# Shaping a minibinder against SepF

A phenylalanine projects from a helix of the target, the cyanobacterial cell division protein SepF, into a cluster of nonpolar side chains on a 92-residue helical minibinder.

Target sequence: METPFGTWFHEVVVMTPGRFEEAVEAVLAVQQFKTVVLHLSAMAPEEAQRTIDFVSGGVFALDGQSERLGDTVFLFAPALVTISRDGDEQG

Starting binder: MSLVEILEERMERWERLVEEMRRRGKDRELLERAERFAEMMRENRGLMRRVAEELKGEPELTPETIRREVRRVSGEEDSLDAYMLLVAELLK

A model of the two together, with the target as the first chain:
């Protein structure tokens, strides 16, 4: 994890899960210090709610952050990453 | 510190986080999601504890190890919630 000028870089993963089971992969990515953009448009509303509930909780357990970017789009960041929005309040 | 103790401490810390979110009153949708997650944790607490007891002897804690033990202990399809919660709580 330490980067005394290694090849470490911050990765952003974009995911569009079709089923609730796939949500674990979003939490695992945040555990590995990646930021996740989660598109829920491929899911029925009830399953999408279950998915976002789980991922939100998992990310909170990691001291990470979540931000809603659109009606069905969410951003989850690990604890070491700060989310900033131009012209908007910081979260 | 045992995995069971870690799991219990995390659940208590989570309850405090939810209460803090409620006091701040910033985002009702986010609060509702947090409350539903807390309910999922409580509904799966017994199974998660039993699995954590079985995992104490494991030299290597990975998502695959957790999935195997959840399936062995539970024998149910609904064990997916417990698996996913344990991954979120125990794999830092």
């Amino acid at each position: 994890m330490e980067t005394p000028f290694g090849t470490w870089f911050h990765e952003v993963v974009v995911m569009t899960p079709g089923r609730f089971e796939e949500a674990v992969e979003a939490v695992l990515a945040v555990q590995q210090f990646k930021t996740v953009v989660l598109h829920l448009s491929a899911m029925a509303p009830e399953e999408a709610q279950r998915t976002i509930d789980f991922v939100s909780g998992g990310v909170f357990a990691l001291d990470g952050q979540s931000e809603r970017l659109g009606d069905t789009v969410f951003l989850f960041a690990p604890a070491l990453v700060t989310i900033s929005r131009d012209g908007d309040e910081q979260g | 510190m045992s995995l069971v103790e870690i799991l219990e401490e995390r659940m208590e810390r989570w309850e405090r986080l939810v209460e803090e979110m409620r006091r701040r009153g910033k985002d009702r949708e986010l609060l509702e999601r947090a409350e539903r997650f807390a309910e999922m944790m409580r509904e799966n607490r017994g199974l998660m504890r039993r699995v954590a007891e079985e995992l104490k002897g494991e030299p290597e804690l990975t998502p695959e190890t957790i999935r195997r033990e959840v399936r062995r202990v539970s024998g149910e399809e609904d064990s997916l919630d417990a698996y996913m919660l344990l991954v979120a709580e125990l794999l830092k």

That residue is target Phe60. All structures and binding effects here are computed, not measured. Each candidate makes substitutions in the parent sequence, the best binder so far, and replaces it only by coming out ahead.

## The nonpolar face and its polar border

Q: What happens on changing leucine 80 to histidine?

A: The substitution is predicted to weaken binding. Binder Leu80 rests against target Phe20 and Glu21, and a more polar ring may suit that spot less well. The model cannot place this candidate reliably, so its contacts are unknown.

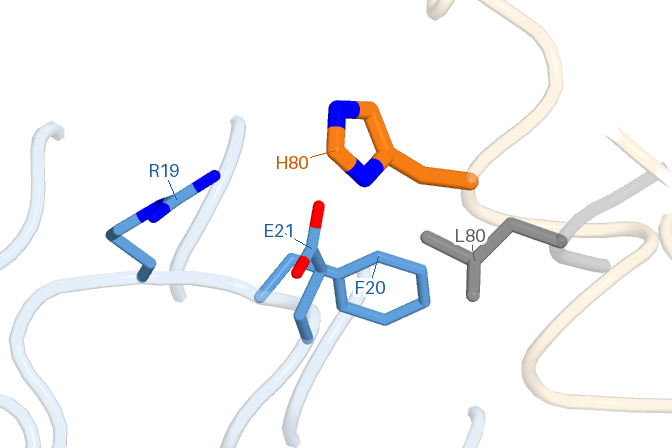
Leucine 80 to histidine near target Phe20 and Glu21, with the old side chain gray, the new one orange and target residues blue. Each close-up shows one of several predicted models, with close polar atoms joined by dashes; the text goes by what most predictions agree on, which may be fewer bonds.

Q: How does methionine 84 to phenylalanine fare with alanine 88 to leucine?

A: The pair comes out behind in the prediction. Binder Met84 nestles among target Phe20, Glu21, Ala23, Val24 and Phe54, while binder Ala88 grazes target Val27 and Gln31. Crowding is plausible, but no dependable structure confirms it.

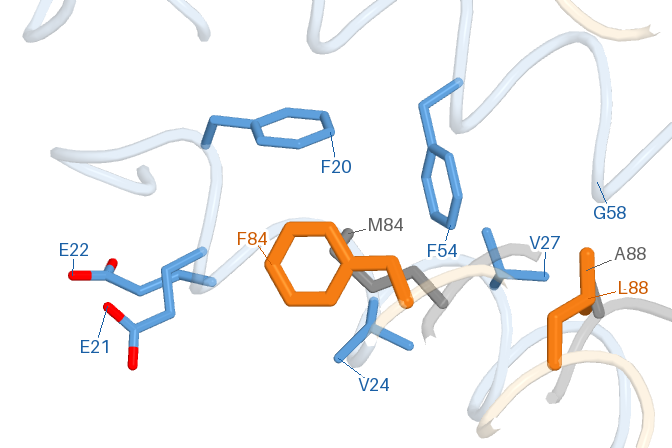
Methionine 84 to phenylalanine and alanine 88 to leucine, near target Phe20, Val24, Val27 and Phe54.

Q: What about phenylalanine 37 to histidine with methionine 84 to isoleucine?

A: This candidate is far less likely to bind, by the model. Both original side chains contact target Phe54, and binder Phe37 also covers target Gly57. Either substitution could disturb that packing; the new arrangement is uncertain.

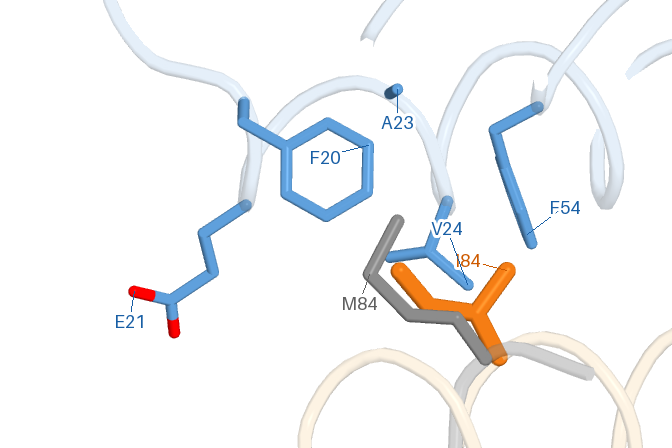
Methionine 84 to isoleucine, overlaid on the parent's pose, near target Phe20, Val24 and Phe54.

Q: What follows from arginine 33 to leucine plus glutamate 89 to methionine?

A: Together they are predicted to be strongly deleterious. Binder Arg33 lies against target Ile52, Asp53 and Phe74, whereas binder Glu89 only brushes target Ala61. Without a trustworthy model of the complex, their effects cannot be separated.

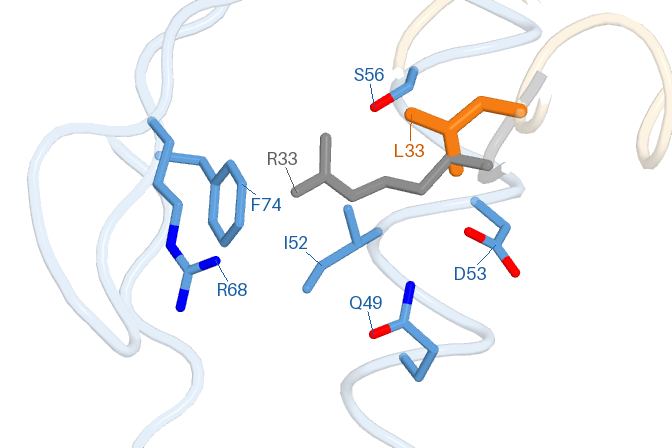
Arginine 33 to leucine near target Ile52, Asp53 and Phe74.

Q: And arginine 33 to tyrosine alone?

A: It falls far behind in the prediction, with no settled binding geometry. Like leucine, tyrosine lacks arginine's flexible reach and positive charge, which may matter beside target Asp53.

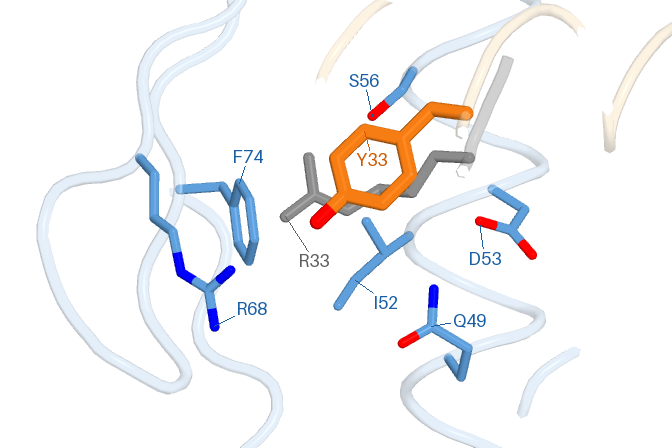
Arginine 33 to tyrosine near target Ile52, Asp53 and Phe74.

Q: What do methionine 21 to serine and arginine 36 to methionine do together?

A: They are predicted to weaken binding. Binder Met21 touches target Phe60, and binder Arg36 contacts target Gln49 and forms a salt bridge with target Asp53. Serine offers less nonpolar surface and methionine has no charge, so either could contribute, although the new contacts are unresolved.

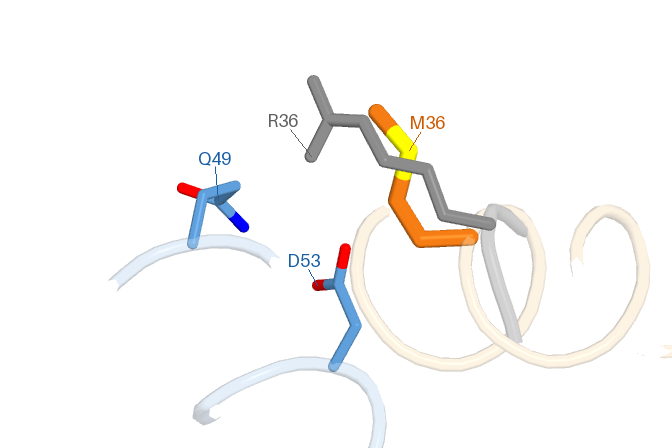
Arginine 36 to methionine near target Gln49 and Asp53.

Q: How does methionine 84 to phenylalanine fare by itself?

A: By the model, binding becomes far less likely. No reliable placement emerges, but a rigid ring may fit poorly between target Phe20, Val24 and Phe54, where methionine can bend.

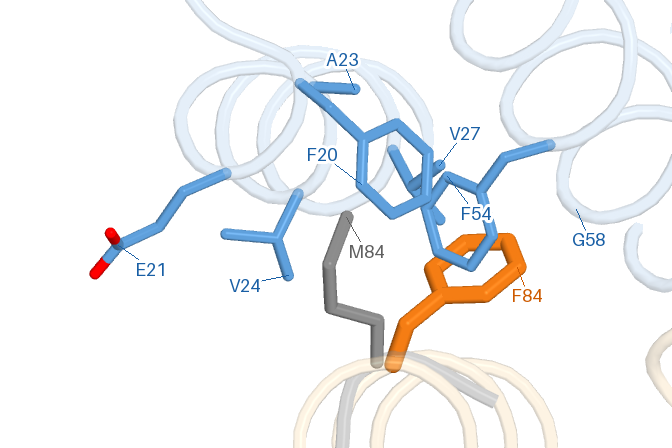
Methionine 84 to phenylalanine, overlaid on the parent's pose, near target Phe20, Val24 and Phe54.

Q: What about valine 87 to leucine?

A: This is predicted to be deleterious. Binder Val87 sits against target Val24 and Leu28. Leucine may be too long there, though the candidate's position is too uncertain to tell.

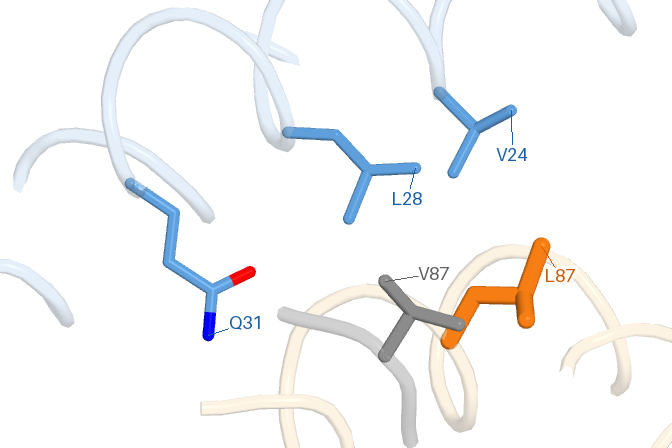
Valine 87 to leucine near target Val24, Leu28 and Gln31.

## Around target Phe60 and Leu62

Q: What happens on changing leucine 17 to lysine?

A: It is predicted to strengthen binding greatly, and joins the parent sequence. Leucine, on the binder's first helix, simply leans on target Phe60. Lysine hydrogen-bonds to that residue's backbone and forms a salt bridge with target Asp63, probably anchoring the binder where the target helix gives way to a loop.

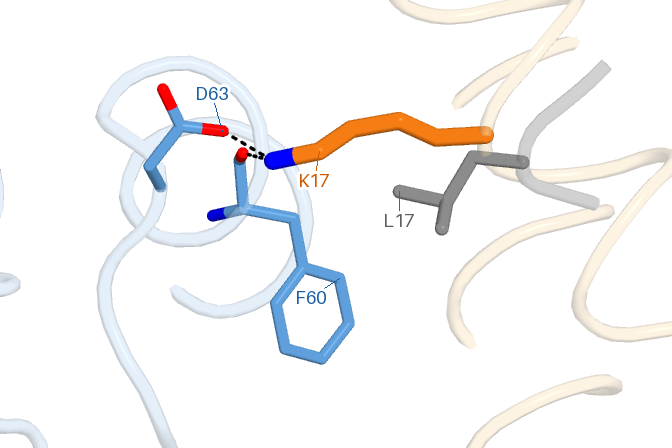
Leucine 17 to lysine near target Phe60 and Asp63.

Q: How about methionine 21 to tyrosine with lysine 92 to arginine?

A: The pair comes out ahead in the prediction, and both are carried forward. Binder Met21 only skims target Phe60 in the parent sequence; Tyr21 packs against it, as binder Val18 now does. At the binder's tail, Arg92 keeps lysine's contact with target Leu62. Better cover for the ring may help, but neither substitution is tested alone.

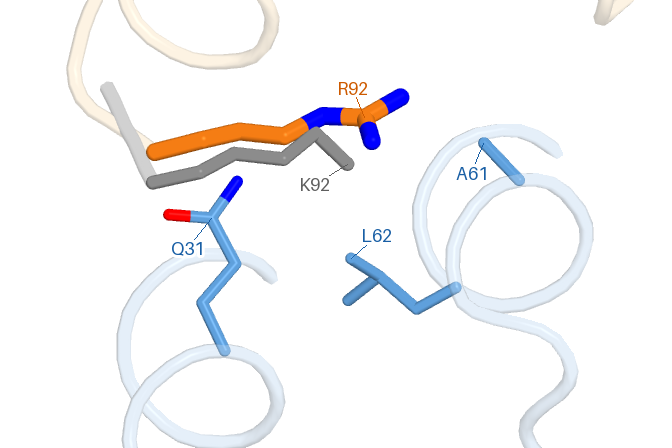
Lysine 92 to arginine near target Gln31, Ala61 and Leu62.

## The central target helix and its flanks

Q: What does arginine 36 to lysine do?

A: It is predicted to weaken binding sharply. The salt bridge to target Asp53 survives, but packing against that residue disappears, as does the hydrogen bond from binder Trp14 to target Gly57. Charge alone seems insufficient; arginine's broad, flat tip may matter too.

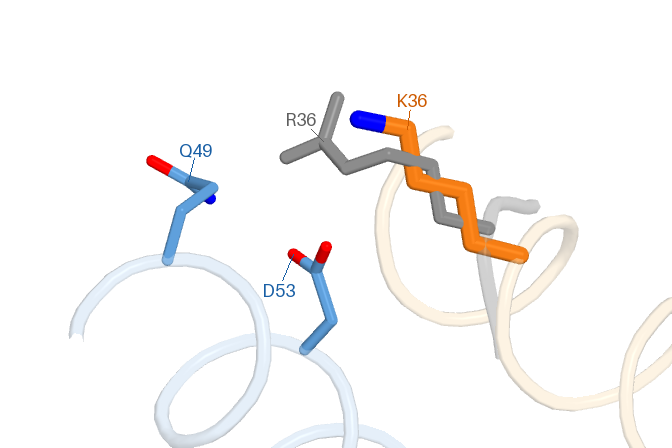
Arginine 36 to lysine near target Gln49 and Asp53.

Q: How does leucine 80 to tyrosine fare?

A: The candidate is less likely to bind, by the model. Tyrosine still meets target Phe20 and Glu21, and binder Arg13 gains a salt bridge to target Asp63, so the contacts do not explain the result.

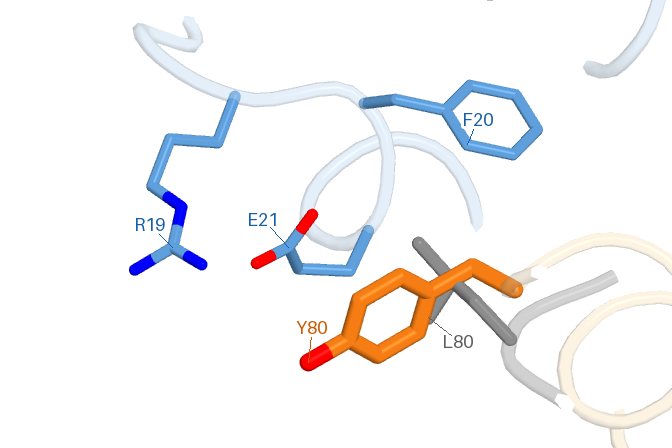
Leucine 80 to tyrosine near target Arg19, Phe20 and Glu21.

Q: What about phenylalanine 37 to serine?

A: It comes out behind in the prediction. The ring, on the binder's second helix, covers target Phe54, Gly57 and Gly58, whereas serine hardly reaches the target. Glycines leave room on a helix surface that a small side chain probably cannot fill.

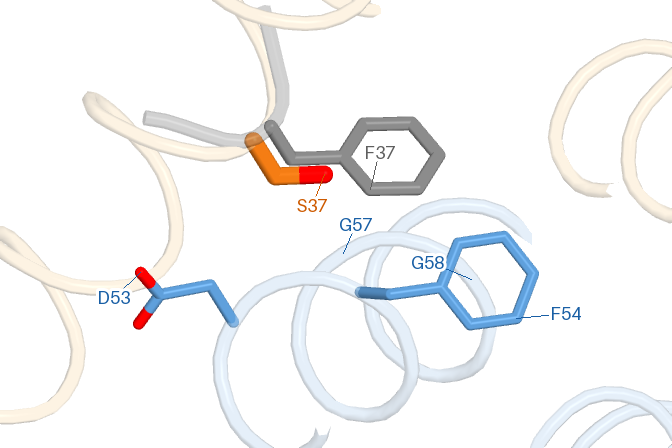
Phenylalanine 37 to serine near target Phe54, Gly57 and Gly58.

Q: What follows from tyrosine 21 to valine plus arginine 92 to valine?

A: The combination is predicted to be strongly deleterious. Binder Val21 still touches target Phe60, and binder Val92 adds contacts with target Val27 and Gln31. However, target Phe60 loses its hydrogen bond from binder Lys17 and its packing with binder Val18, which may outweigh the gains.

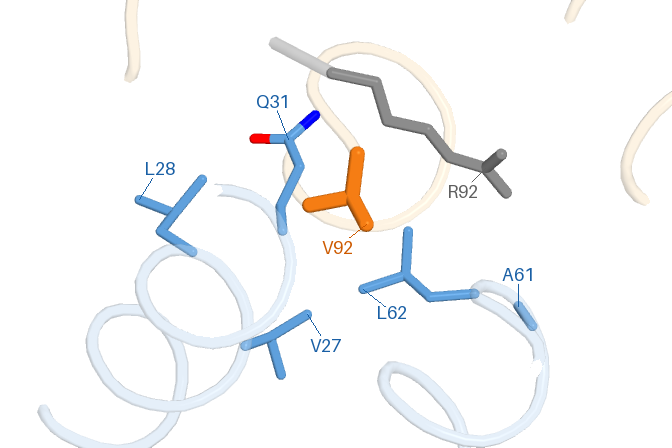
Arginine 92 to valine near target Val27, Gln31 and Leu62.

Q: And phenylalanine 37 to glutamate?

A: This is predicted to be neutral, so the parent sequence stays. Glutamate lies along target Asp53, Phe54 and Gly57 and forms a salt bridge with target Arg50. Those contacts may compensate for the missing ring as serine cannot.

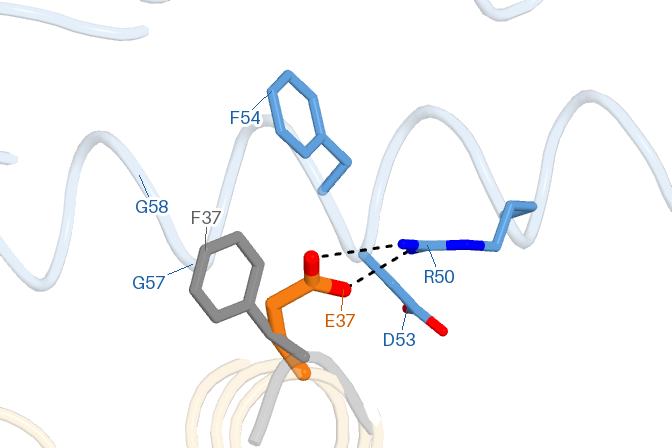
Phenylalanine 37 to glutamate near target Arg50, Phe54 and Gly57.

Q: What does leucine 80 to glutamate do?

A: It comes out about level in the prediction and is not kept. Packing against target Phe20 and Glu21 persists, while a new salt bridge to target Arg50 may be offset by repulsion from target Glu21.

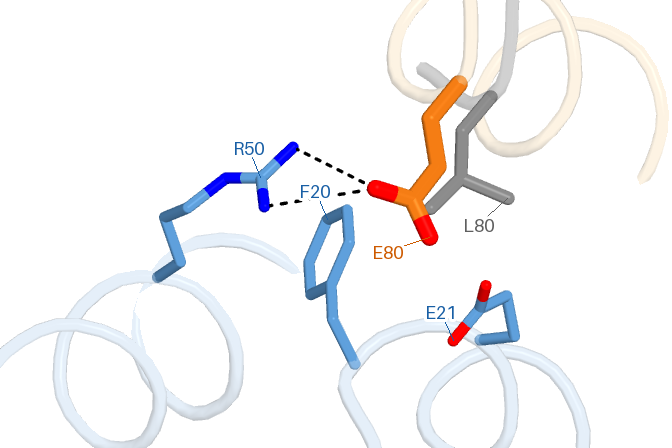
Leucine 80 to glutamate near target Phe20, Glu21 and Arg50.

## The surface around target Ala61

Q: What happens on changing arginine 92 to isoleucine?

A: Binding becomes far less likely, by the model. Isoleucine retains contact with target Leu62 and adds target Val27, Leu28 and Gln31. These gains do not explain the drop, and they show that more contact need not mean a better prediction.

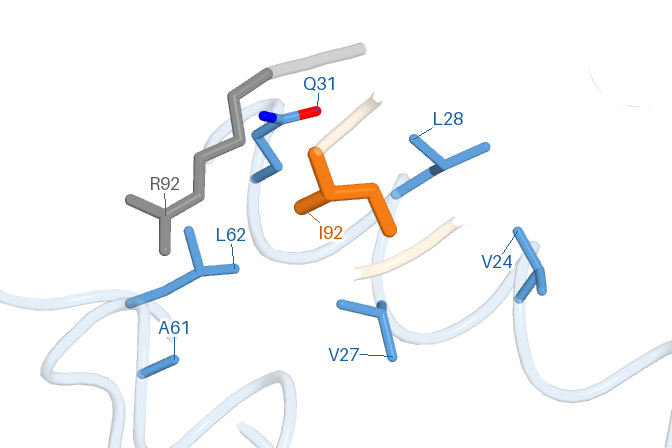
Arginine 92 to isoleucine near target Val27, Leu28, Gln31 and Leu62.

Q: How does arginine 36 to glycine fare with alanine 88 to tryptophan?

A: The pair lands far behind in the prediction. Binder Trp88 reaches target Val27, Gly58, Ala61 and Leu62, but binder Gly36 gives up the salt bridge to target Asp53. Glycine may also loosen the binder's helix, although tryptophan's bulk could share the blame.

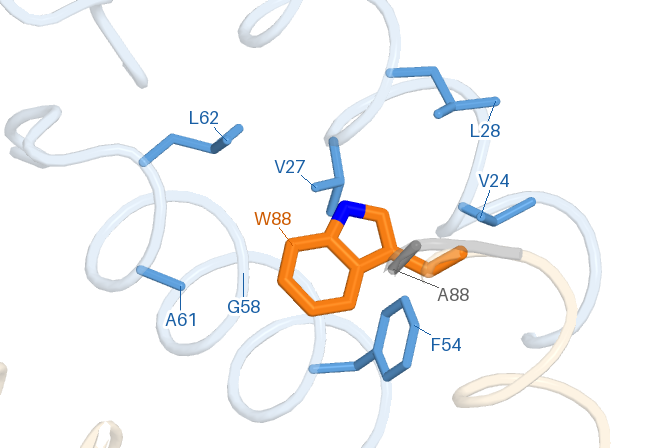
Alanine 88 to tryptophan near target Val27, Gly58, Ala61 and Leu62.

Q: What about tryptophan 14 to phenylalanine?

A: It is predicted to strengthen binding and is kept. Phenylalanine loses the hydrogen bond to the backbone of target Gly57 but still covers target Gly57, Phe60 and Ala61. Binder Ala34 now meets target Phe60, though it also does so in some losing candidates. The smaller ring may simply fit more comfortably.

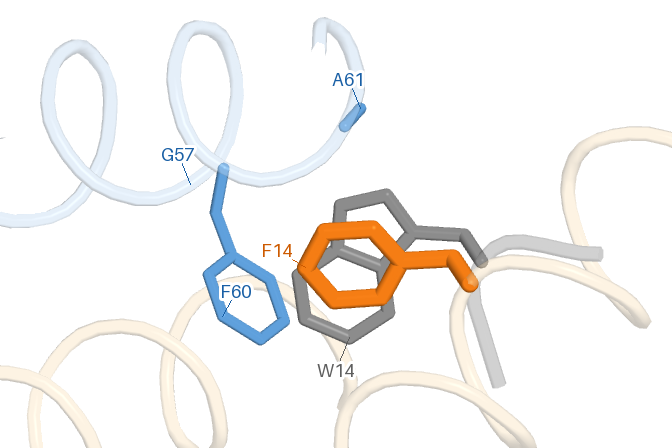
Tryptophan 14 to phenylalanine near target Gly57, Phe60 and Ala61.

## The whole interface

The best candidate carries Phe14, Lys17, Tyr21 and Arg92. It comes out far ahead of the starting binder in the prediction, with a confidently modelled interface.

Final binder: MSLVEILEERMERFERKVEEYRRRGKDRELLERAERFAEMMRENRGLMRRVAEELKGEPELTPETIRREVRRVSGEEDSLDAYMLLVAELLR

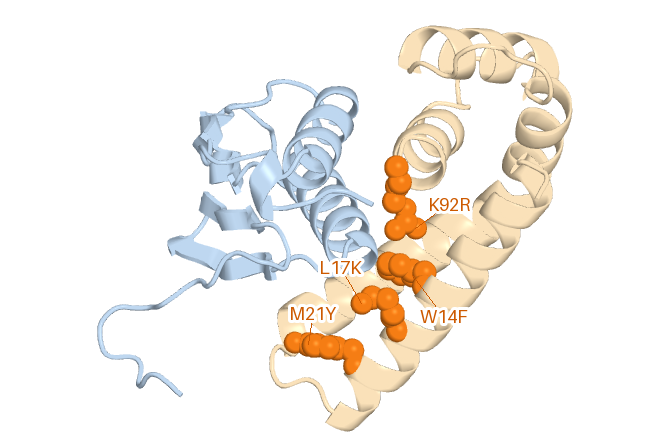
The final complex, with the target pale blue, the binder pale orange and side chains that differ from the start as orange spheres.

The predictions favor a binder that surrounds target Phe60, with aromatic rings at binder positions 14 and 21 and a lysine at 17 reaching the target backbone and Asp63. They favor arginines at binder positions 33 and 36, beside target Asp53, and at 92, beside target Leu62.

Binder position 37 appears to need enough length to cover target Phe54 and Gly57, which phenylalanine or glutamate supplies. On the binder's fourth helix, the preferences are leucine or glutamate at 80, flexible methionine at 84 and compact valine at 87.

In the binder, the predictions argue against rings at 33, 80 and 84, lysine at 36, serine at 37 and a branched nonpolar residue at 92.